The target is high mobility group B protein 2 from the obscura subgroup, possibly a single domain of it. The site bound in the models spans several helical stretches and their connecting loops, mixing hydrophobic side chains with polar and charged ones.

Target sequence: MIHSRAINPYFVFLDQFRDNLKKRNIQNIKPTVVAKMCGQKWREMSKAQKSVYIKKAKENRDSRDSAGKFE

The binder is a nanobody (VHH), with starting sequence: QVQLQESGGGLVQAGGSLRLSCAASGRTSSILFIGWFRQAPGKEREFVATVAVSVNTIVYADFVKGRFTLSRDNAKNMVYLQMNSLKPEDTAVYYCGALAGVGISTGGGLYDYWGQGTQVTVSS

Modelled complex:
């Protein structure tokens, strides 16, 4: 469900926000407003709530490292 | 879960006004965006207006500027769309839509919630 390729959990969360706004074709919202919302929400979230984004970021990091094993 | 119920649609002459209402219930504290979308026959659903709840920022689609006003009553979990200067091309089913989530029960996911829609018909 999460399609982000970011290796930072917060940026995985931010990418999900951006993707959902784009999917709904929500216009005229400033990137700074989106960033403020995401930052505020992220700080309010518990470790349990963040865990899916932490896991996805780790999966992305591990995938990138494995791909780099070829000469 | 979030439930949304629209009301206020109807038939109105061009130049007229209508006010749409959306009642939100359920896990309303999880709502990040709530607003209005519309779908005319044979067209894709299109964005009309929304509020970014945590920052109380309202944005509108380009075609709406100056004619429609989104407002809220947080105590009643109500969102309104005041539509003025209506045109025949505004004829559509209007949906209340919300983006919500990030709770433990959702695994951190974000979900769309939609009402059943209310018909707005603008005669020439």
């Amino acid at each position: 469900m999460i399609h982000s390729r970011a290796i930072n959990p917060y940026f995985v969360f931010l990418d999900q926000f951006r993707d959902n706004l784009k999917k709904r074709n929500i216009q005229n919202i400033k990137p700074t407003v989106v960033a403020k919302m995401c930052g505020q929400k992220w700080r309010e979230m518990s470790k349990a709530q963040k865990s899916v984004y932490i896991k996805k970021a780790k999966e992305n990091r591990d995938s990138r490292d494995s791909a780099g094993k070829f000469e | 879960q979030v439930q949304l119920q629209e009301s206020g649609g109807g038939l109105v002459q061009a130049g007229g006004s209508l006010r749409l209402s959306c009642a939100a219930s359920g896990r309303t504290s999880s709502i990040l965006f709530i607003g209005w979308f519309r779908q005319a026959p044979g067209k894709e659903r299109e964005f009309v207006a929304t509020v970014a709840v945590s920052v109380n920022t309202i944005v509108y689609a380009d075609f709406v500027k100056g004619r429609f006003t989104l407002s809220r009553d947080n105590a009643k979990n109500m969102v309104y769309l005041q539509m003025n200067s209506l045109k025949p091309e505004d004829t559509a089913v209007y949906y209340c839509g919300a983006l919500a989530g990030v709770g433990i029960s959702t695994g951190g996911g974000l979900y769309d919630y939609w009402g059943q829609g209310t018909q707005v018909t603008v005669s020439s």

Every structure here is modelled, and every effect on binding comes from calculation rather than experiment. Residues are numbered sequentially along each chain, not by an antibody scheme. Each trial mutates the current lead, the best binder so far, and its mutations carry forward only if predicted binding improves.

## Trial 1: L32R

Binder L32, in CDR1, rests against target F17 and K41. What happens when it becomes arginine?

Prediction: Predicted binding is reduced, and the binder can no longer be placed reliably on the target. A positive charge probably suits neither the ring of F17 nor the like charge of K41.

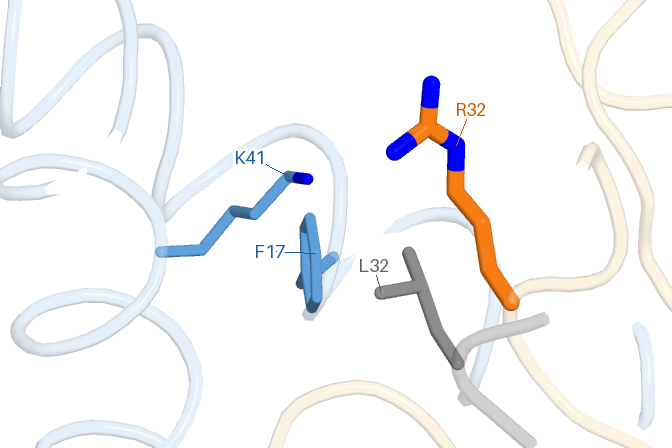
L32R beside target F17 and K41, with the old side chain gray, the new one orange and target residues blue. Each close-up shows one of several predicted models, with close polar atoms joined by dashes; the text follows the consensus of the predictions, so the two can differ.

## Trial 2: L110I

In CDR3, L110 lies against target Q16, F17 and N20. How does its isomer, isoleucine, compare?

Prediction: Predicted binding is essentially unchanged. Isoleucine meets the same residues, suggesting that either hydrophobic shape serves in this setting.

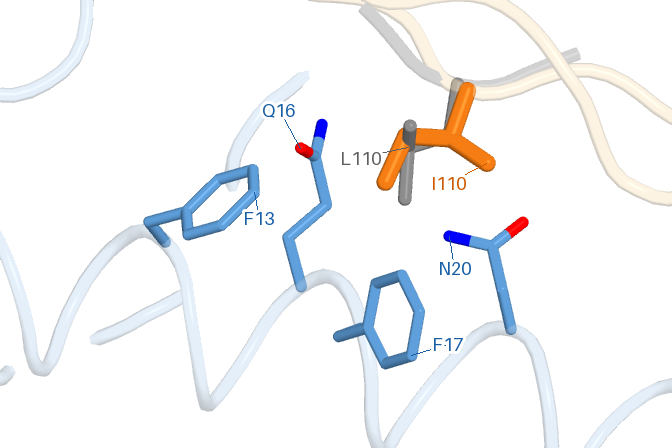
L110I with target F13, Q16, F17 and N20.

## Trial 3: V102I/L110D

CDR3's V102 grazes target Q49 and Y53, while L110 meets target Q16, F17 and N20. What follows from enlarging the first and making the second acidic?

Prediction: The pair reduces predicted binding. The binder shifts, with I102 now against target F13, Q16, F17 and N20, and D110 just brushing target R24. Binder F37 and A98 lose their contacts with R24, and T50 leaves target I26. Aspartate may be unwelcome beside F17, though the mutations are not tested separately.

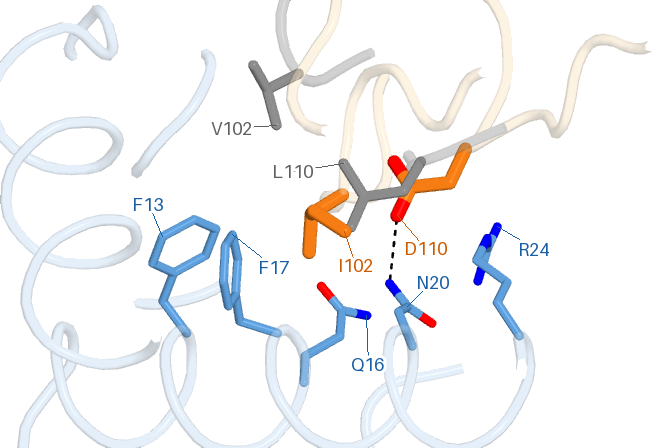
V102I/L110D near target F13, Q16, F17, N20 and R24, with the old binder laid onto the new pose.

## Trial 4: V59H

V59 in CDR2 touches target loop residues N28 and I29. What does histidine do here?

Prediction: Predicted binding stays about the same. H59 keeps only I29, and binder T50 leaves target I26, but binder S54 gains a hydrogen bond to target Q40. These changes may offset one another.

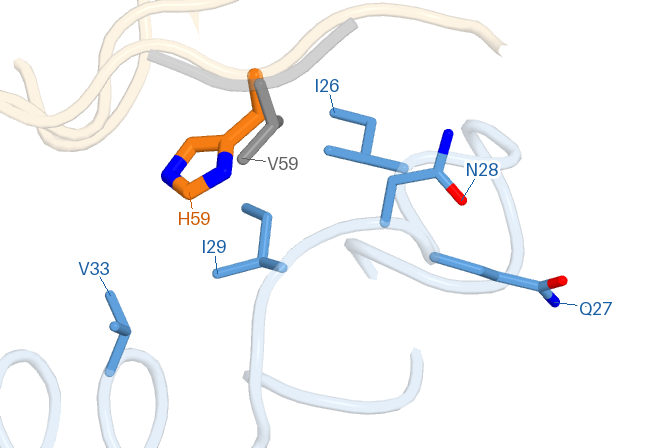
V59H with target I26, Q27, N28, I29 and V33.

## Trial 5: F33V/A98T

CDR1's F33 sits among target F17, L21, I29 and M37, and CDR3's A98 makes a backbone hydrogen bond to target R24. What if both become small, branched residues?

Prediction: Predicted binding is sharply reduced, and no dependable bound arrangement emerges. Valine probably cannot fill the hydrophobic space the ring occupied, but A98T may also contribute.

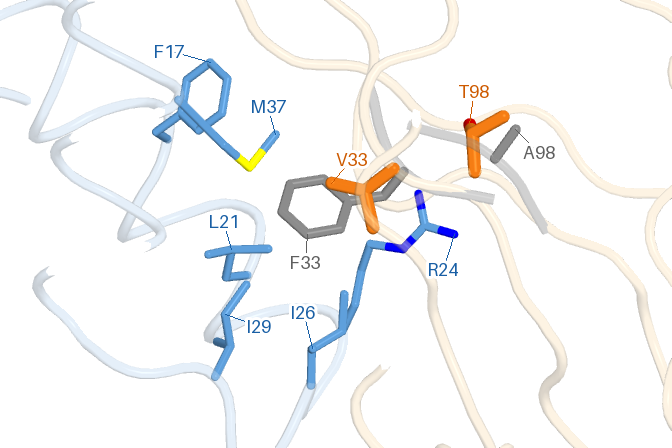
F33V/A98T laid onto the earlier pose, with target F17, L21, R24, I29 and M37.

## Trial 6: G101V

G101 in CDR3 has no consistent contact with the target. What comes of giving it a valine side chain?

Prediction: Predicted binding is improved, and G101V enters the current lead. V101 nestles against target M45 and Q49, with a backbone hydrogen bond to Q49. Binder L32 gains target M37 and binder L99 gains target F17, although T50 and A98 lose their links to target I26 and R24, respectively. The likely benefit is nonpolar surface covered where glycine offered no side chain.

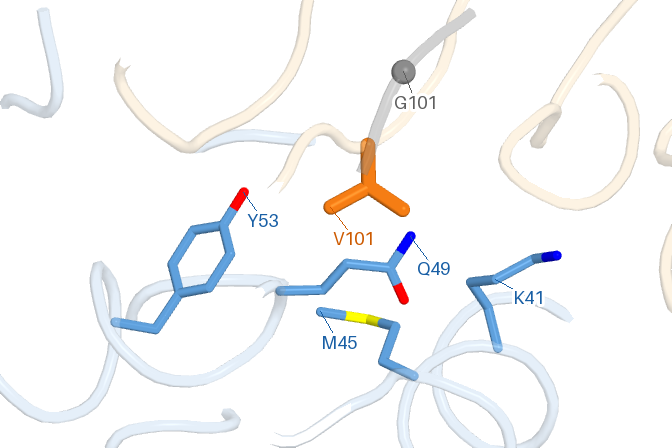
G101V with target K41, M45, Q49 and Y53.

## Trial 7: S30W

CDR1's S30 only skims target K41 and Q49. Does a bulky tryptophan make a difference?

Prediction: Predicted binding is effectively unchanged. W30 skims the same residues, so its ring probably stays mostly outside the interface.

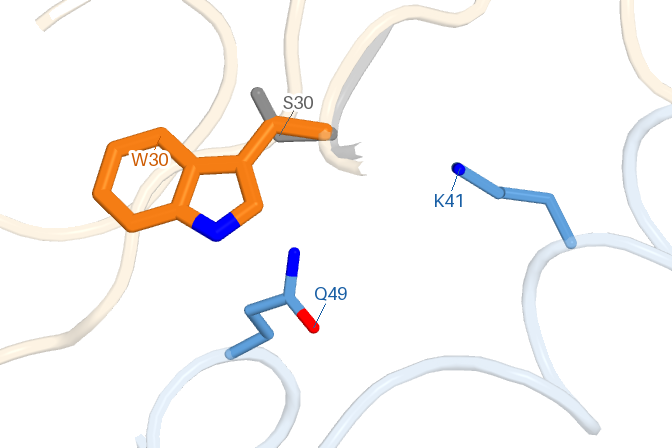
S30W near target K41 and Q49.

## Trial 8: S30T/G103N

Binder S30 lightly touches target K41 and Q49, as CDR3's G103 does target A48 and Q49. How do larger polar residues fare?

Prediction: Together they reduce predicted binding. T30 remains peripheral, N103 meets target A48 and hydrogen-bonds to target S51, and binder V101 gains target F13. These added contacts do not explain the decline.

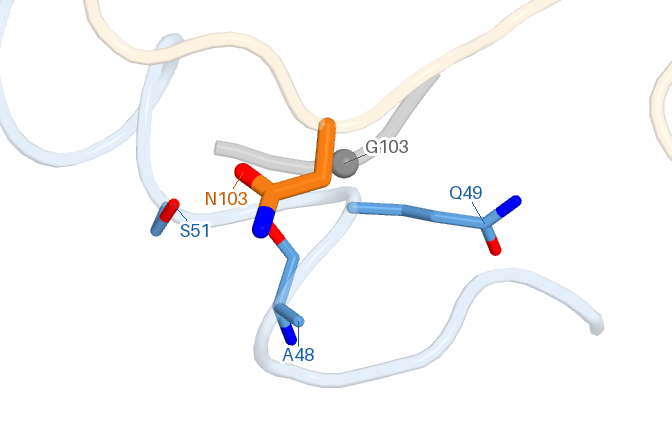
G103N with target A48, Q49 and S51.

## Trial 9: V59Q

Binder V59 lies against target N28 and I29. What is the effect of a flexible, polar glutamine?

Prediction: Predicted binding is greatly reduced. Q59 keeps only I29, and framework residues Y60 and D62 lose hydrogen bonds to target N28, although binder T50 and A98 recover their earlier contacts. Histidine also gave up packing against N28 but spared those bonds, so their loss is the likelier cause.

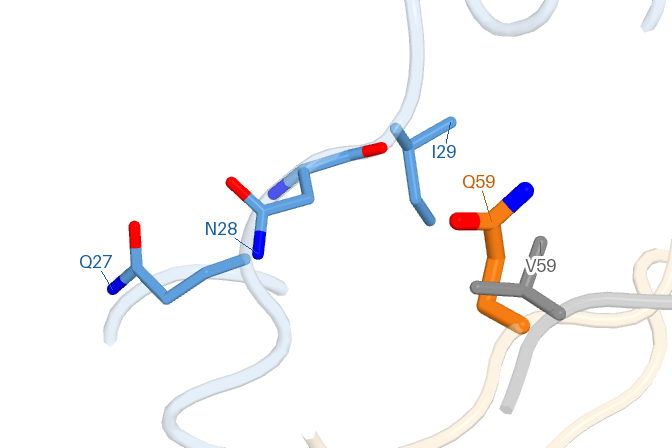
V59Q with target Q27, N28 and I29.

## Trial 10: L32K

Binder L32 now contacts target F17, M37 and K41. What happens with lysine in its place?

Prediction: There is a large reduction in predicted binding, with no trustworthy placement of the binder. Taken with L32R, this suggests that the largely hydrophobic patch beside K41 resists positive charge.

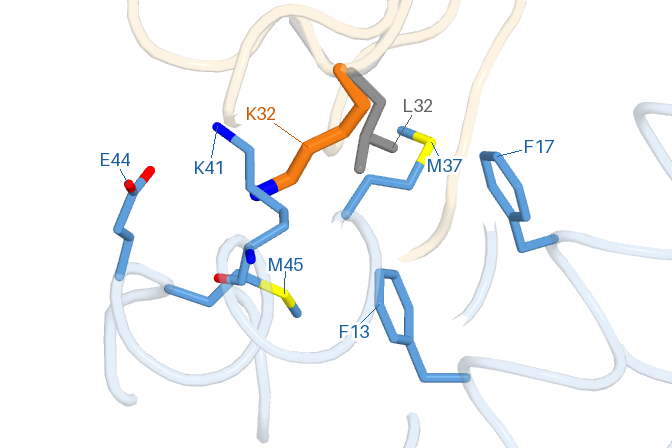
L32K laid onto the earlier pose, with target F13, F17, M37 and K41.

## Trial 11: S54V/G103E

CDR2's S54 hydrogen-bonds to the backbone of target M37, while binder G103 grazes target A48 and Q49. What do valine and glutamate bring?

Prediction: Predicted binding is improved, and both mutations join the current lead. V54 trades the hydrogen bond for packing against target Q40 and K41, and E103 settles against A48. Binder L32 gains target F13, while target I26 gains binder T50 and loses binder F37. Broader packing may explain the gain, but neither mutation can be credited alone.

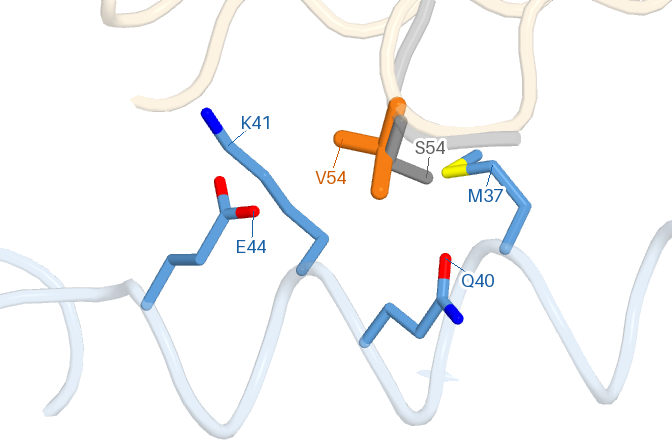
S54V with target M37, Q40, K41 and E44.

## Trial 12: I104G

CDR3's I104 leans on target S51 and V52 and shares a backbone-to-backbone hydrogen bond with target A48. What if its side chain is removed?

Prediction: Removal reduces predicted binding. G104 holds no steady contact, and binder T50 leaves target I26. Isoleucine probably anchors this part of the loop, keeping its backbone placed for the hydrogen bond.

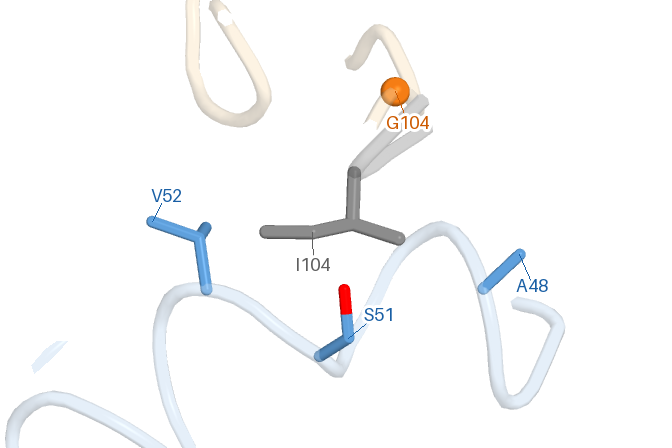
I104G with target A48, S51 and V52.

## Trial 13: L99Y/L110M

Both CDR3 leucines contact target F17 and N20, and L110 also meets target Q16 through packing and a backbone hydrogen bond. How do tyrosine and methionine compare?

Prediction: Predicted binding is reduced. Y99 leaves F17, touches target N20 and R24, and hydrogen-bonds to the N20 backbone. M110 adds target F13 but loses the Q16 bond, and binder L32 loses F13. The leucines may fit around F17 better, though either mutation could be responsible.

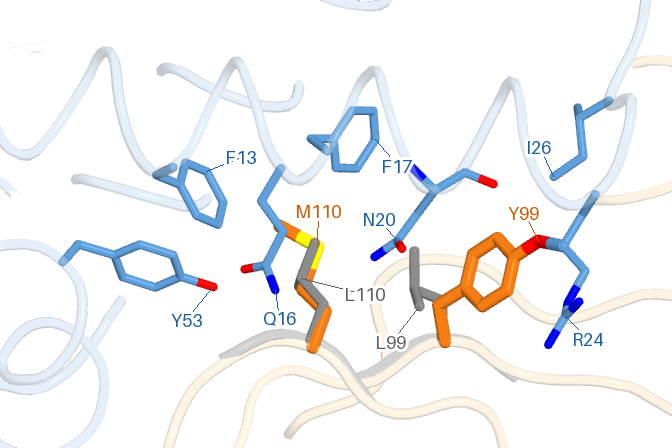
L99Y/L110M with target F13, Q16, F17, N20 and R24.

## Trial 14: S29L

CDR1's S29 makes a backbone hydrogen bond to target K41. Does switching to leucine matter?

Prediction: The swap leaves predicted binding about the same. The bond persists, presumably because it does not depend on the side chain.

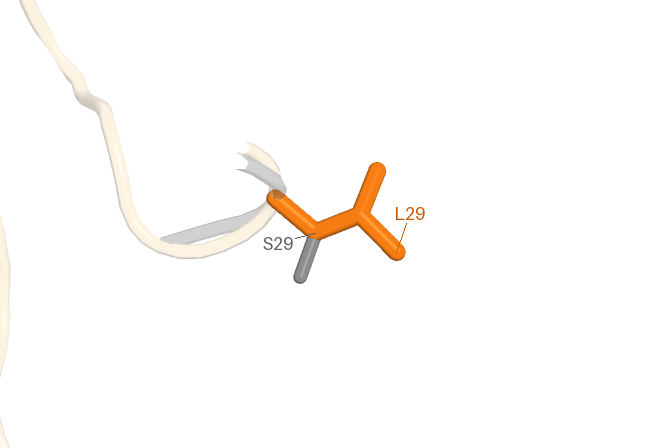
S29L, with no target residue close enough to be drawn.

## Trial 15: A52L

A52 in CDR2 touches target M37. What does the longer leucine do?

Prediction: It improves predicted binding, so the current lead takes on A52L. L52 reaches target I29 as well as M37, while binder F33 gives up I29 and binder D112 gains a salt bridge with target K23. Leucine likely fills hydrophobic space that alanine left open.

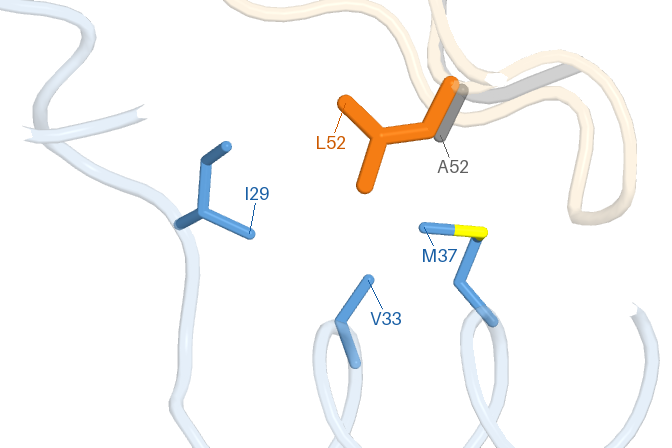
A52L with target I29, V33 and M37.

## Trial 16: F33R

Binder F33 now lies among target F17, L21, R24 and I26. What results from substituting arginine?

Prediction: Predicted binding is severely reduced, and the bound arrangement becomes uncertain. The mutation puts a charge among hydrophobic residues and next to positive R24, probably disrupting a central anchor.

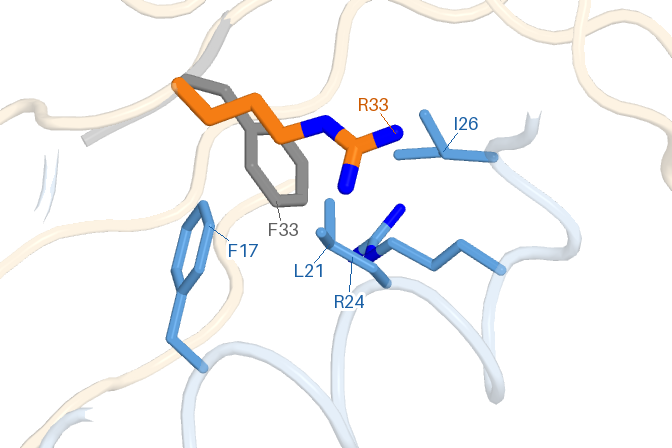
F33R laid onto the earlier pose, with target F17, L21, R24 and I26.

## Trial 17: S30P/V54T

Binder S30 brushes target K41 and Q49, and binder V54 rests on target Q40 and K41. What about a rigid proline and a polar threonine?

Prediction: This combination reduces predicted binding. P30 presses against Q49, T54 keeps Q40 and hydrogen-bonds to K41, and binder F47 gains target N25. However, binder S29 loses its bond to K41, and binder E103 and I104 lose their hold on target A48. Proline may reshape CDR1, but its effect cannot be separated from threonine's.

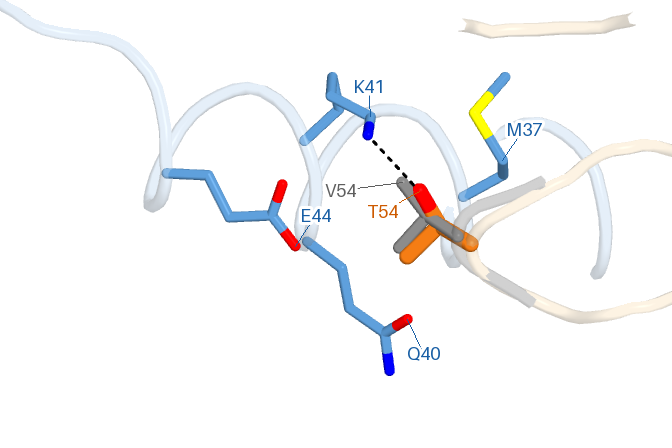
V54T with target M37, Q40, K41 and E44.

## Trial 18: L52I/V55I

In CDR2, L52 contacts target I29 and M37, and V55 contacts target K36 and M37. What if both become isoleucine?

Prediction: Predicted binding is strongly reduced. Both keep their partners, but binder L32, V54 and T57 lose target M37, K41 and V33, respectively. Altered branching or added bulk may push these neighbours away from the helix.

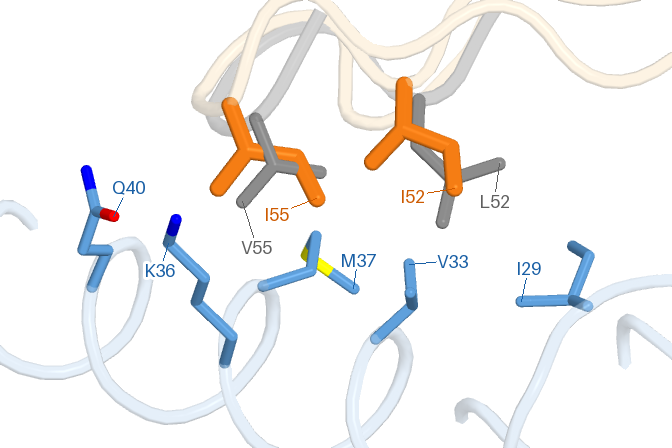
L52I/V55I with target I29, V33, K36, M37 and Q40.

## Trial 19: L110I

In the current lead, L110 meets target Q16 and F17, with a backbone hydrogen bond to Q16. How does isoleucine fare here?

Prediction: Predicted binding is reduced. I110 adds target F13 but loses the hydrogen bond. Binder L32 and L99 lose target M37 and F17, respectively, and the salt bridge from D112 to target K23 disappears. The same mutation was neutral in trial 2, suggesting that the interface has since become more sensitive to shape here.

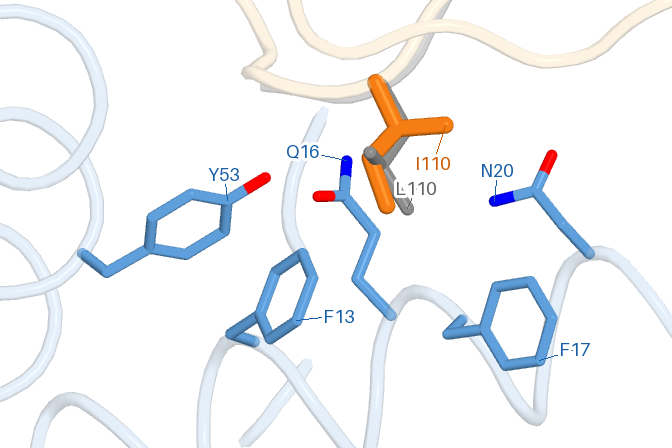
L110I with target F13, Q16, F17, N20 and Y53.

## What this target wants from a binder

The best design overall carries A52L/S54V/G101V/G103E. Its predicted binding is greatly improved over the start, and its interface is modelled with confidence.

Final sequence: QVQLQESGGGLVQAGGSLRLSCAASGRTSSILFIGWFRQAPGKEREFVATVLVVVNTIVYADFVKGRFTLSRDNAKNMVYLQMNSLKPEDTAVYYCGALAVVEISTGGGLYDYWGQGTQVTVSS

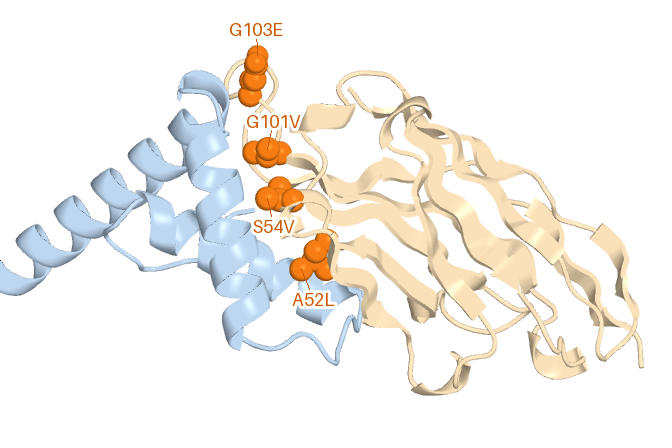
The final complex, with the target pale blue, the binder pale orange and the side chains of A52L/S54V/G101V/G103E as orange spheres.

The predictions favor a hydrophobic centre: leucine at binder position 32, phenylalanine at 33, and leucines at 99 and 110, all gathered around target F17. In CDR2, they favor leucine at 52 against target I29 and M37, with valines at 54 and 55 along the helix. In CDR3, V101 covers target M45 and Q49, and I104 holds the stretch from target A48 to V52. Binder V54 and E103 are supported only as a pair.

Around this centre, the models favor keeping the polar links from binder D62 to target N28 and from binder D112 to target K23 and R24. Binder position 59 accepts valine or, in the starting design, histidine. Positions 29 and 30 tolerate the larger side chains tried alone, without benefit.

The predictions argue against positive charge at binder positions 32 and 33, glutamine at 59 and glycine at 104. Even conservative swaps such as L52I/V55I and L110I can reduce predicted binding, so a new contact should be weighed against what the rest of the interface loses.